Tuning a helical minibinder against a tRNA methyltransferase

The target is tRNA1(Val) (adenine(37)-N6)-methyltransferase from Fluviicola, possibly one domain of it: MPVFQFKHFQIQQKHAALKVGTDSMILGSLCGWENPKRLLDIGTGTGVLALMCAQRFPFQEIIGLEISEEAIIDAQINAQNNPFDTKITIVNQAIQDYKPKEKFDAIISNPPFFENSSKNPNDQKSLARHTESLSFSELLQSITRLLTAEGKAWIIIPFESTENIIQLANANELFIADLITLFGKPKKPTRTILCLIKQISEIQESSLCIRTESGSYTEEYKILTKEFHDREL

The starting binder is an 85-residue miniprotein: MEDEAFALFKKILKEYRKLANLAFKKYKKMAKKNNDGDDDDDDDEARRVFLKYLRKAQKEFVKMYKKAEKFYKRKRKKKKKKKKK

The predicted pose of the binder on its target:
């Protein structure tokens, strides 16, 4: 669809390769900050997470960072059409080169997963290059660099990568405050949402199941996302 | 005194890293044994054990950090009273 309609805004997605999906809907709904000021959305794509956060939180400023020239077209239109009071600025730059004057007390990312989608288990050279690990390692290094001491970063990752990414986070002085397991269907975990912090706390664990066995949305999911969907699910 | 507190907090963090690294090593060992089959129960157990020990490590860090913080706050108050006289 070229336009995704939310209850209070819409997302043009004509050019972006990654369309608005369940991952962004859930991450944008579950993330939380107390009195945040500045948000960085790493890999903003269409800008959907930036707009969801502008609806939910009183940010003074939101920066959406994106390298894709095609996604930038959609993101800039969506940021210009932003109906909320917060200024959303789209920056066309790679995260490792992004050096703002001020850090962020809020970071959010639905990062594109590198192709572990090679279904061929014998493709050891592609896996041996550690392309997926390097991408997450760079993301976590950047979060450490850009996050304030009391700030929180929210990311969504593949379920099977959870333990490896927690280890990478710890290697970058980032620790887990929240761990949320997402089940596509009962007993079918697909994603993990992590809240990352610099000051170690106790871990809060929870889960959310998106769909029933029959494929309908769960009541949990409907309640979580009701302020974003333009129709009852 | 600030140097002593900083050194103690770094030592508490170092102990956390030891525990978290051990938990991750155990996870990787358990996950390798399970790679030959698609057994959700075995993958769930390796993940559950990792998270159990990670939670324990973070809880222990918080406990020790709070103890150290209280101790040095009391020391600062006593030093402040001595300087007044």

The target site combines a helix carrying Glu163, Ile166, Gln167 and Asn170, strands carrying Phe175, Ile176 and Glu205, and loops carrying Glu173 and the stretch from Lys198 to Ile203. The binder lays two helices across this mix of greasy and acidic surface.

Nothing here was made or tested in a lab: structures and binding effects are all predictions. Each mutant is built on, and compared with, the best design so far, called the template. Swaps always refer to the binder.

Problem: The F24Y+D44Y+E69L mutant and the template are predicted to bind about equally. True or false?

Solution: False; the mutant is predicted to bind far worse, and it has no reliable pose. Phe24, on the first helix, rests against the target's Asn164 and Gln167, where an added hydroxyl may not fit. Asp44 and Glu69 make no steady target contact, so the contacts cannot say what their swaps contribute.

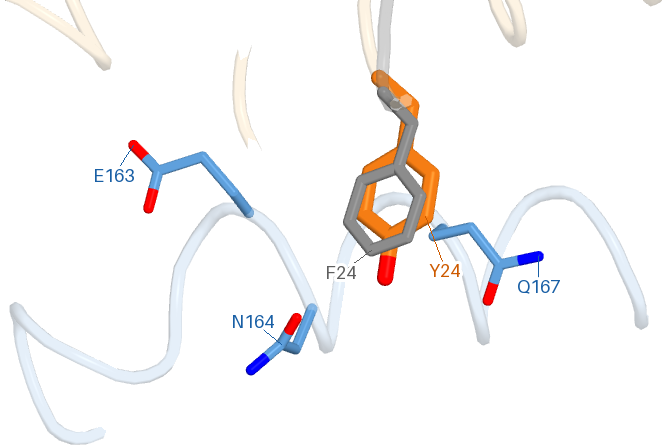
F24Y laid onto the template's pose near target Glu163, Asn164 and Gln167, with the old side chain gray, the new one orange and target residues blue. In every panel, a dashed line is a polar contact in that particular model; the text counts only contacts that most of the models share.

Problem: How would I12L+F50Y+E69L change the modelled interaction?

Solution: It would weaken it greatly, leaving the binder's placement uncertain. Only Phe50, on the second helix, is a steady interface residue, lying against the target's Glu163 and Ile166. Burying a hydroxyl there could be costly, though the other two swaps might disturb the binder itself.

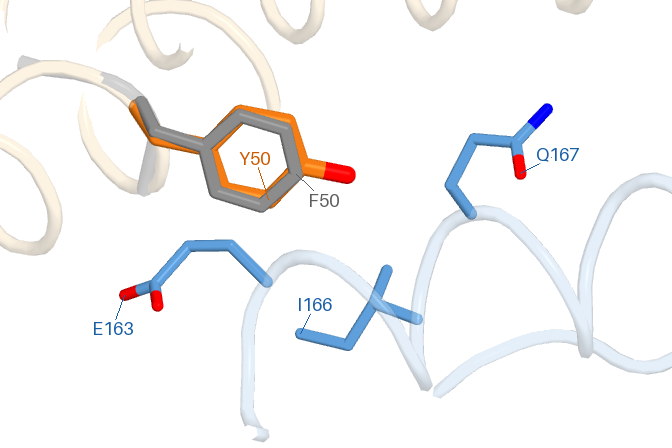
F50Y on the template's pose, with target Glu163, Ile166 and Gln167.

Problem: Is L13I+Y27D+K59A a stronger predicted binder than the template?

Solution: No, much weaker, with no dependable pose. Tyr27 lies against the target's Glu163 and hydrogen bonds to it. Aspartate removes the ring and brings negative charge toward an acid, a plausible source of trouble. Leu13 and Lys59 only graze the target.

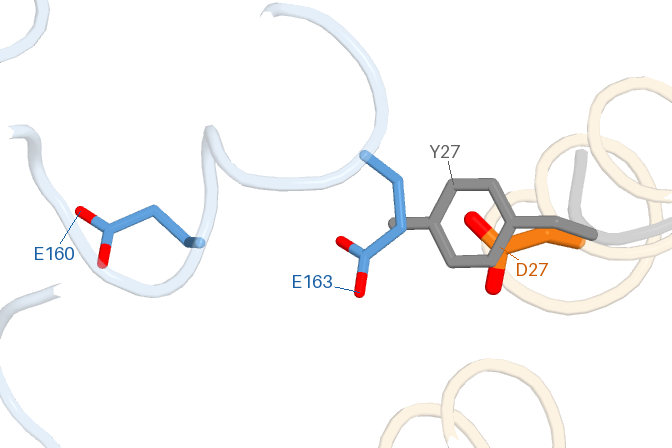
Y27D on the template's pose, with target Glu160 and Glu163.

Problem: In which direction does R17S+Y27W+F50I shift predicted affinity?

Solution: Sharply downward, and no clear binding mode emerges. Serine cannot keep Arg17's salt bridge to the target's Glu173. Tryptophan lacks Tyr27's hydroxyl, and isoleucine replaces Phe50's flat ring with a shorter, branched group. Changing both rings that meet the target's Glu163 may be too much.

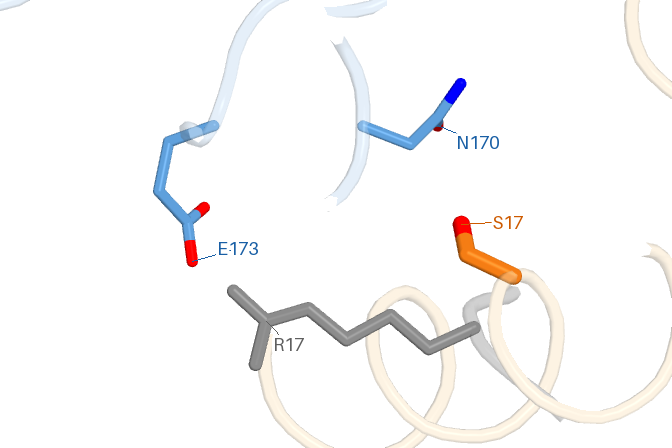
R17S on the template's pose, with target Asn170 and Glu173.

Problem: R17K+R55E+Q58L leaves predicted binding about the same. True or false?

Solution: False; predicted binding is far worse, without a trustworthy pose. Lysine keeps the charge at 17, but R55E turns a salt bridge with the target's Glu205 into a likely repulsion. Gln58 hydrogen bonds to the backbone of the target's Ile176 and Ser201 while nestling against Ile200 and Ile203. Leucine could supply the packing but not the bonds.

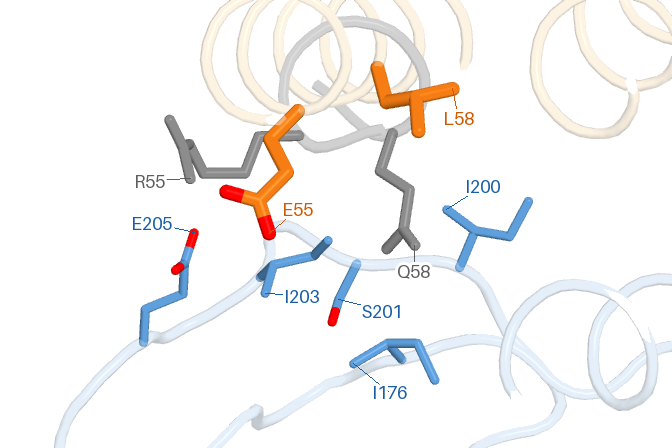
Q58L and R55E on the template's pose, with target Ile176, Ile200, Ser201, Ile203 and Glu205.

Problem: What would Y27H+L51D+K59R do to the computed interaction?

Solution: It would weaken it severely, and the complex is left unresolved. Histidine may be too short to reproduce Tyr27's bond to the target's Glu163. Aspartate puts a charge where Leu51 touches the target's greasy Leu179. K59R keeps a positive charge near the target's Glu202, and its own effect cannot be separated.

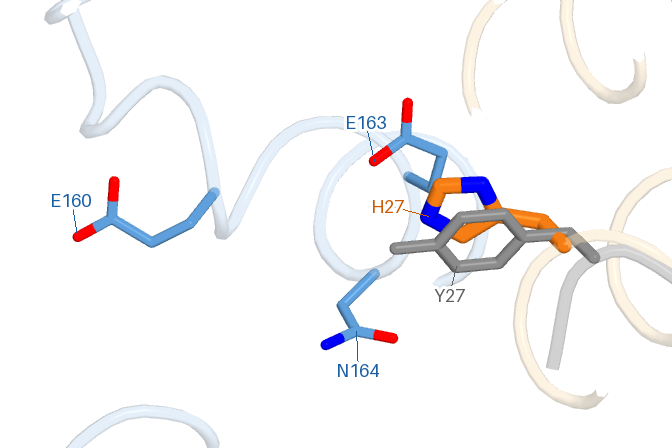
Y27H on the template's pose, with target Glu160, Glu163 and Asn164.

Problem: Is L13H+Y16N+F50E expected to bind more tightly than the template?

Solution: No, far more weakly, with no convincing placement. Tyr16 covers the target's Asn170, Phe175 and Ile200 and hydrogen bonds to Asn170, a span asparagine cannot match. F50E sets an acid beside the target's Glu163 and Ile166. Either could outweigh whatever histidine does at the lightly engaged position 13.

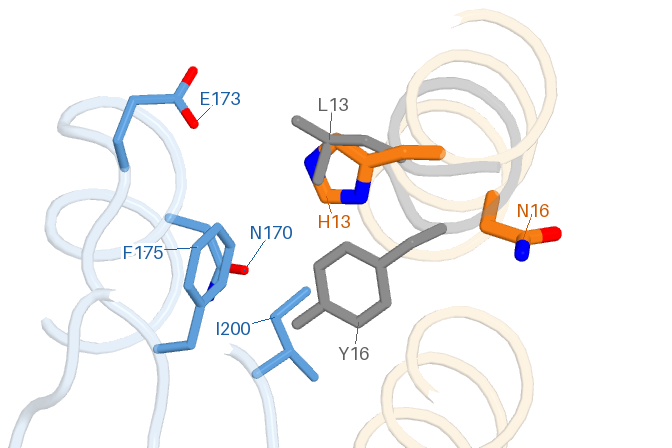
Y16N and L13H on the template's pose, with target Asn170, Glu173, Phe175 and Ile200.

Problem: Which way does R17P+F24M+K59W move predicted affinity?

Solution: Steeply down, and the pose becomes unreliable. Proline removes Arg17's salt bridge and probably kinks the first helix. Methionine trades Phe24's rigid face against the target's Asn164 and Gln167 for a flexible chain, while tryptophan removes a positive charge near the target's Glu202.

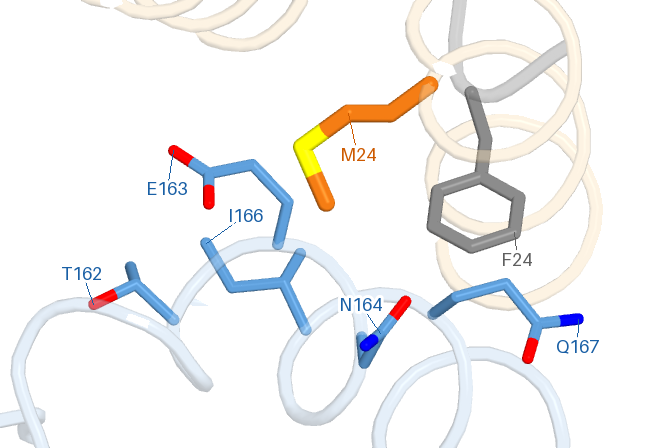
F24M on the template's pose, with target Glu163, Asn164, Ile166 and Gln167.

Problem: F50W+L54F+K59E and the template have similar predicted affinity. True or false?

Solution: False; the mutant's is far lower, and it finds no settled pose. Phe50 and Leu54 sit a helical turn apart and both touch the target's Ile166, with Leu54 also reaching Ile203. Enlarging both may crowd that patch. K59E also places an acid near the target's Glu202.

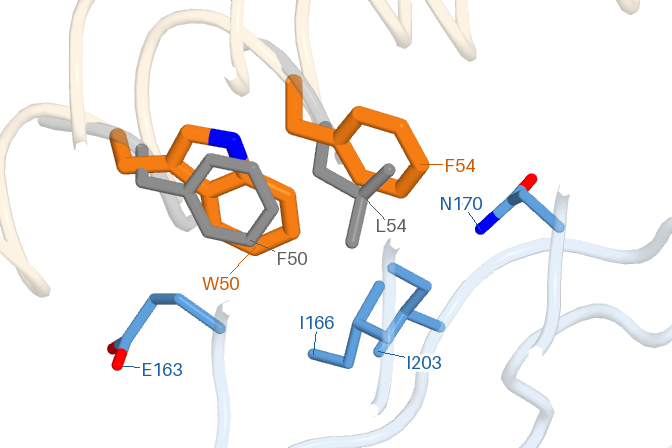
L54F and F50W on the template's pose, with target Glu163, Ile166, Asn170 and Ile203.

Problem: How would R47E+K59A+F61W alter the predicted interaction?

Solution: It would weaken it drastically, leaving no credible complex. Arg47 lies against the target's Phe159, forms a salt bridge with Glu163 and hydrogen bonds to Thr181, so reversing its charge is a natural suspect. The mutant also trims Lys59 and enlarges Phe61, which touches the target's Ile200.

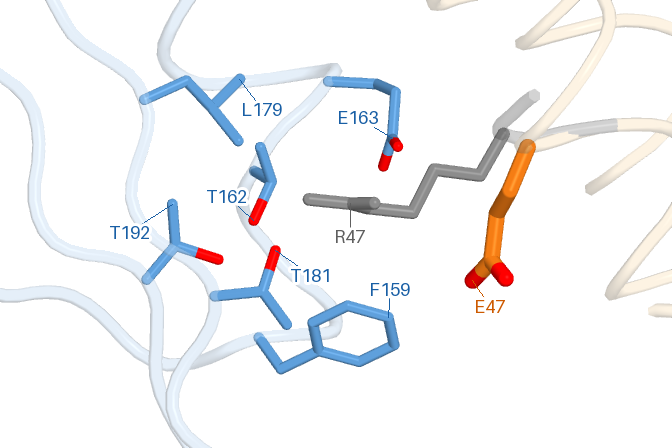
R47E on the template's pose, with target Phe159, Glu163, Leu179 and Thr181.

Problem: Is Y27W+F50Y+V62I a stronger binder than the template in the predictions?

Solution: No, much weaker, and its position on the target is uncertain. The swaps look conservative, but each adds bulk at an existing contact: Tyr27 and Phe50 at the target's Glu163, and Val62 at Ser201. These spots may have little spare room.

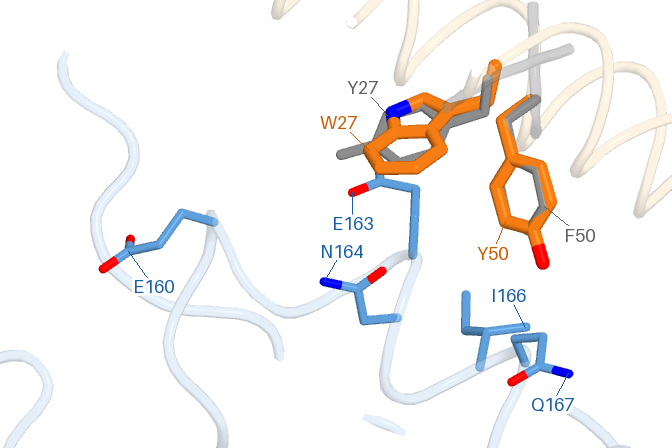
F50Y and Y27W on the template's pose, with target Glu163, Asn164, Ile166 and Gln167.

Problem: Does F24T+F50H+V62Q push expected affinity up, down or neither?

Solution: Far down, with no firm pose. Threonine and histidine replace two phenylalanines lying along the target's helix, probably giving up nonpolar packing. Glutamine puts a longer, polar chain where Val62 meets the target's Ser201.

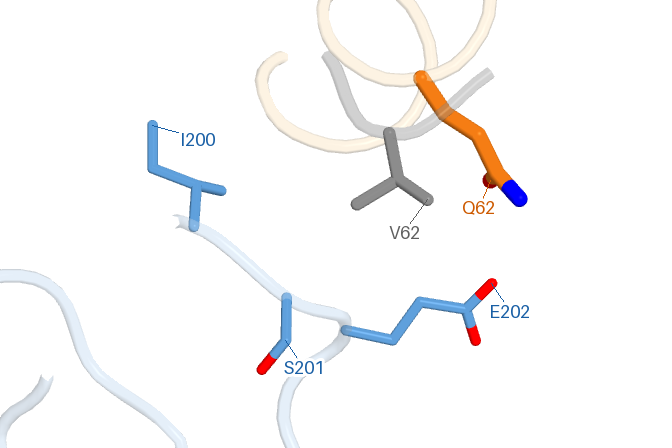
V62Q on the template's pose, with target Ile200, Ser201 and Glu202.

Problem: L13F+R17Q+V62A is predicted to bind about as well as the template. True or false?

Solution: False; it is predicted to bind better and becomes the template. Leu13 only brushed the target, whereas Phe13 rests on Glu173 and Phe175. Gln17 gives up the salt bridge to Glu173 and just skims the target's Asn170 and Ala171, but the binder's Lys10 now pairs with that acid. Arg17 is therefore replaceable, at least in this combination.

Ala62 still touches the target's Ser201, and its smaller size may let the helix settle differently. The binder's Lys59 and Tyr65 gain contacts with the target's Glu202 and Gln199, while Leu51 leaves Leu179 and Phe61 leaves Ile200. No one swap can take the credit.

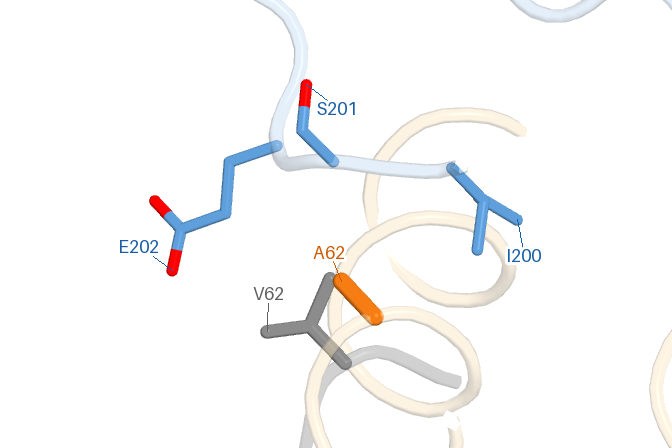
V62A with target Ile200, Ser201 and Glu202.

Problem: How would F13H+N21S+K59R change the modelled interaction?

Solution: It would strengthen it, and this mutant becomes the template. His13 trades packing on the target's Glu173 for Ile200, keeps Phe175, and hydrogen bonds to Ile200's backbone, something phenylalanine's ring cannot do. Arg59 adds a salt bridge to its contact with the target's Glu202, and the binder's Arg55 gains packing on Ile203 and Glu205. Ser21 loses Asn21's hydrogen bond to the target's Gln167, a cost the gains apparently cover.

His13 and Arg59 both appeared in earlier mutants that fared badly, perhaps because of their companion swaps or the different template.

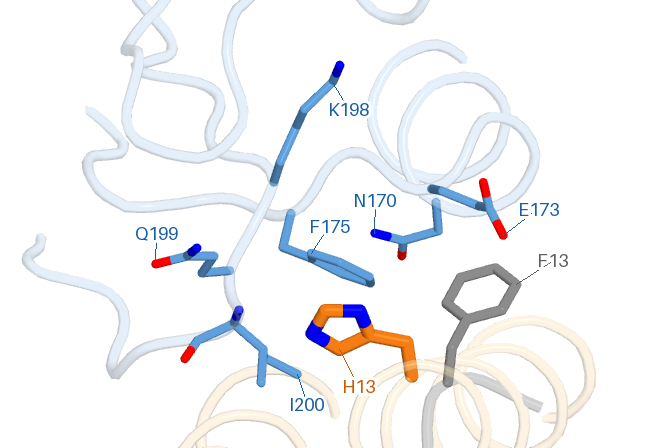
F13H with target Glu173, Phe175 and Ile200.

Problem: Is Y27V+N35V+L54M predicted to bind more strongly than the template?

Solution: No, far more weakly, with no reliable pose. Valine has neither the reach nor the hydroxyl that Tyr27 offers the target's Glu163. Methionine may fit against the target's Ile166 and Ile203 less snugly than Leu54. Asn35 has no steady target contact.

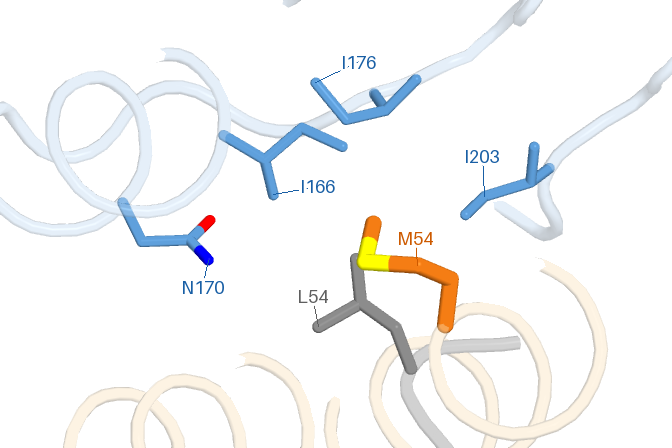
L54M on the template's pose, with target Ile166, Asn170, Ile176 and Ile203.

Problem: In which direction does A68Y+F71A+K73R shift predicted affinity?

Solution: Downward, so the template stays. None of these second-helix positions steadily touches the target before or after, yet the salt bridge from the binder's Arg59 to the target's Glu202 disappears. The contacts do not explain why, though a change in the binder's own packing is possible.

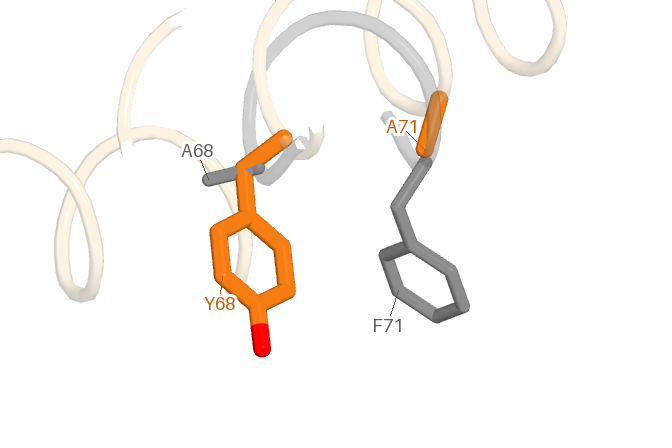
A68Y and F71A, with no target residue close enough to draw.

The best design carries L13H+R17Q+N21S+K59R+V62A, has a confidently modelled interface, and is predicted to bind far better than the start: MEDEAFALFKKIHKEYQKLASLAFKKYKKMAKKNNDGDDDDDDDEARRVFLKYLRKAQREFAKMYKKAEKFYKRKRKKKKKKKKK

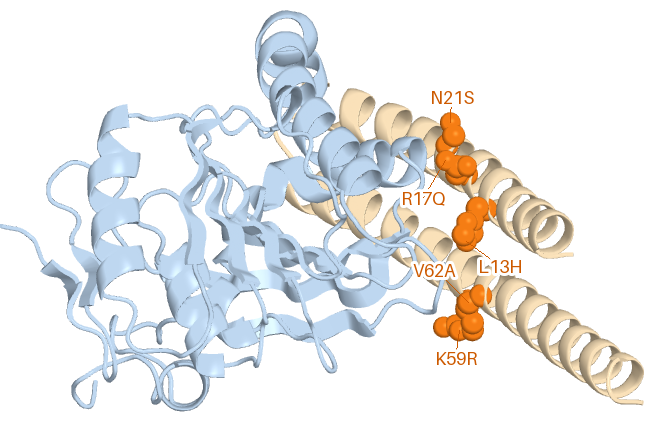
The final complex, with the target pale blue, the binder pale orange and side chains that differ from the start as orange spheres.

So what does this target want? Along its helix, the predictions favor the binder's Phe24, Tyr27, Phe50 and Leu54: rings against Glu163 and its neighbors, a hydroxyl for that acid, and leucine between Ile166 and Ile203. Every mutant altering one of these fared far worse, though always with other swaps alongside.

Around the target's Phe175 and Ile200, they favor the broad ring of Tyr16 and side chains that can bond to exposed backbone: His13 to Ile200, Gln58 to Ile176 and Ser201, and, in the final model, Gln17 to Asn170. Small Ala62 suits the target's Ser201, with Tyr65 against Gln199 and Ile200.

The target's acids appear to want positive partners: Lys10 for Glu173, Arg47 for Glu163, Arg55 for Glu205 and Arg59 for Glu202. The predictions argue against acids facing those residues, extra bulk at established contacts, proline within a helix, and assuming that swaps away from the interface are free.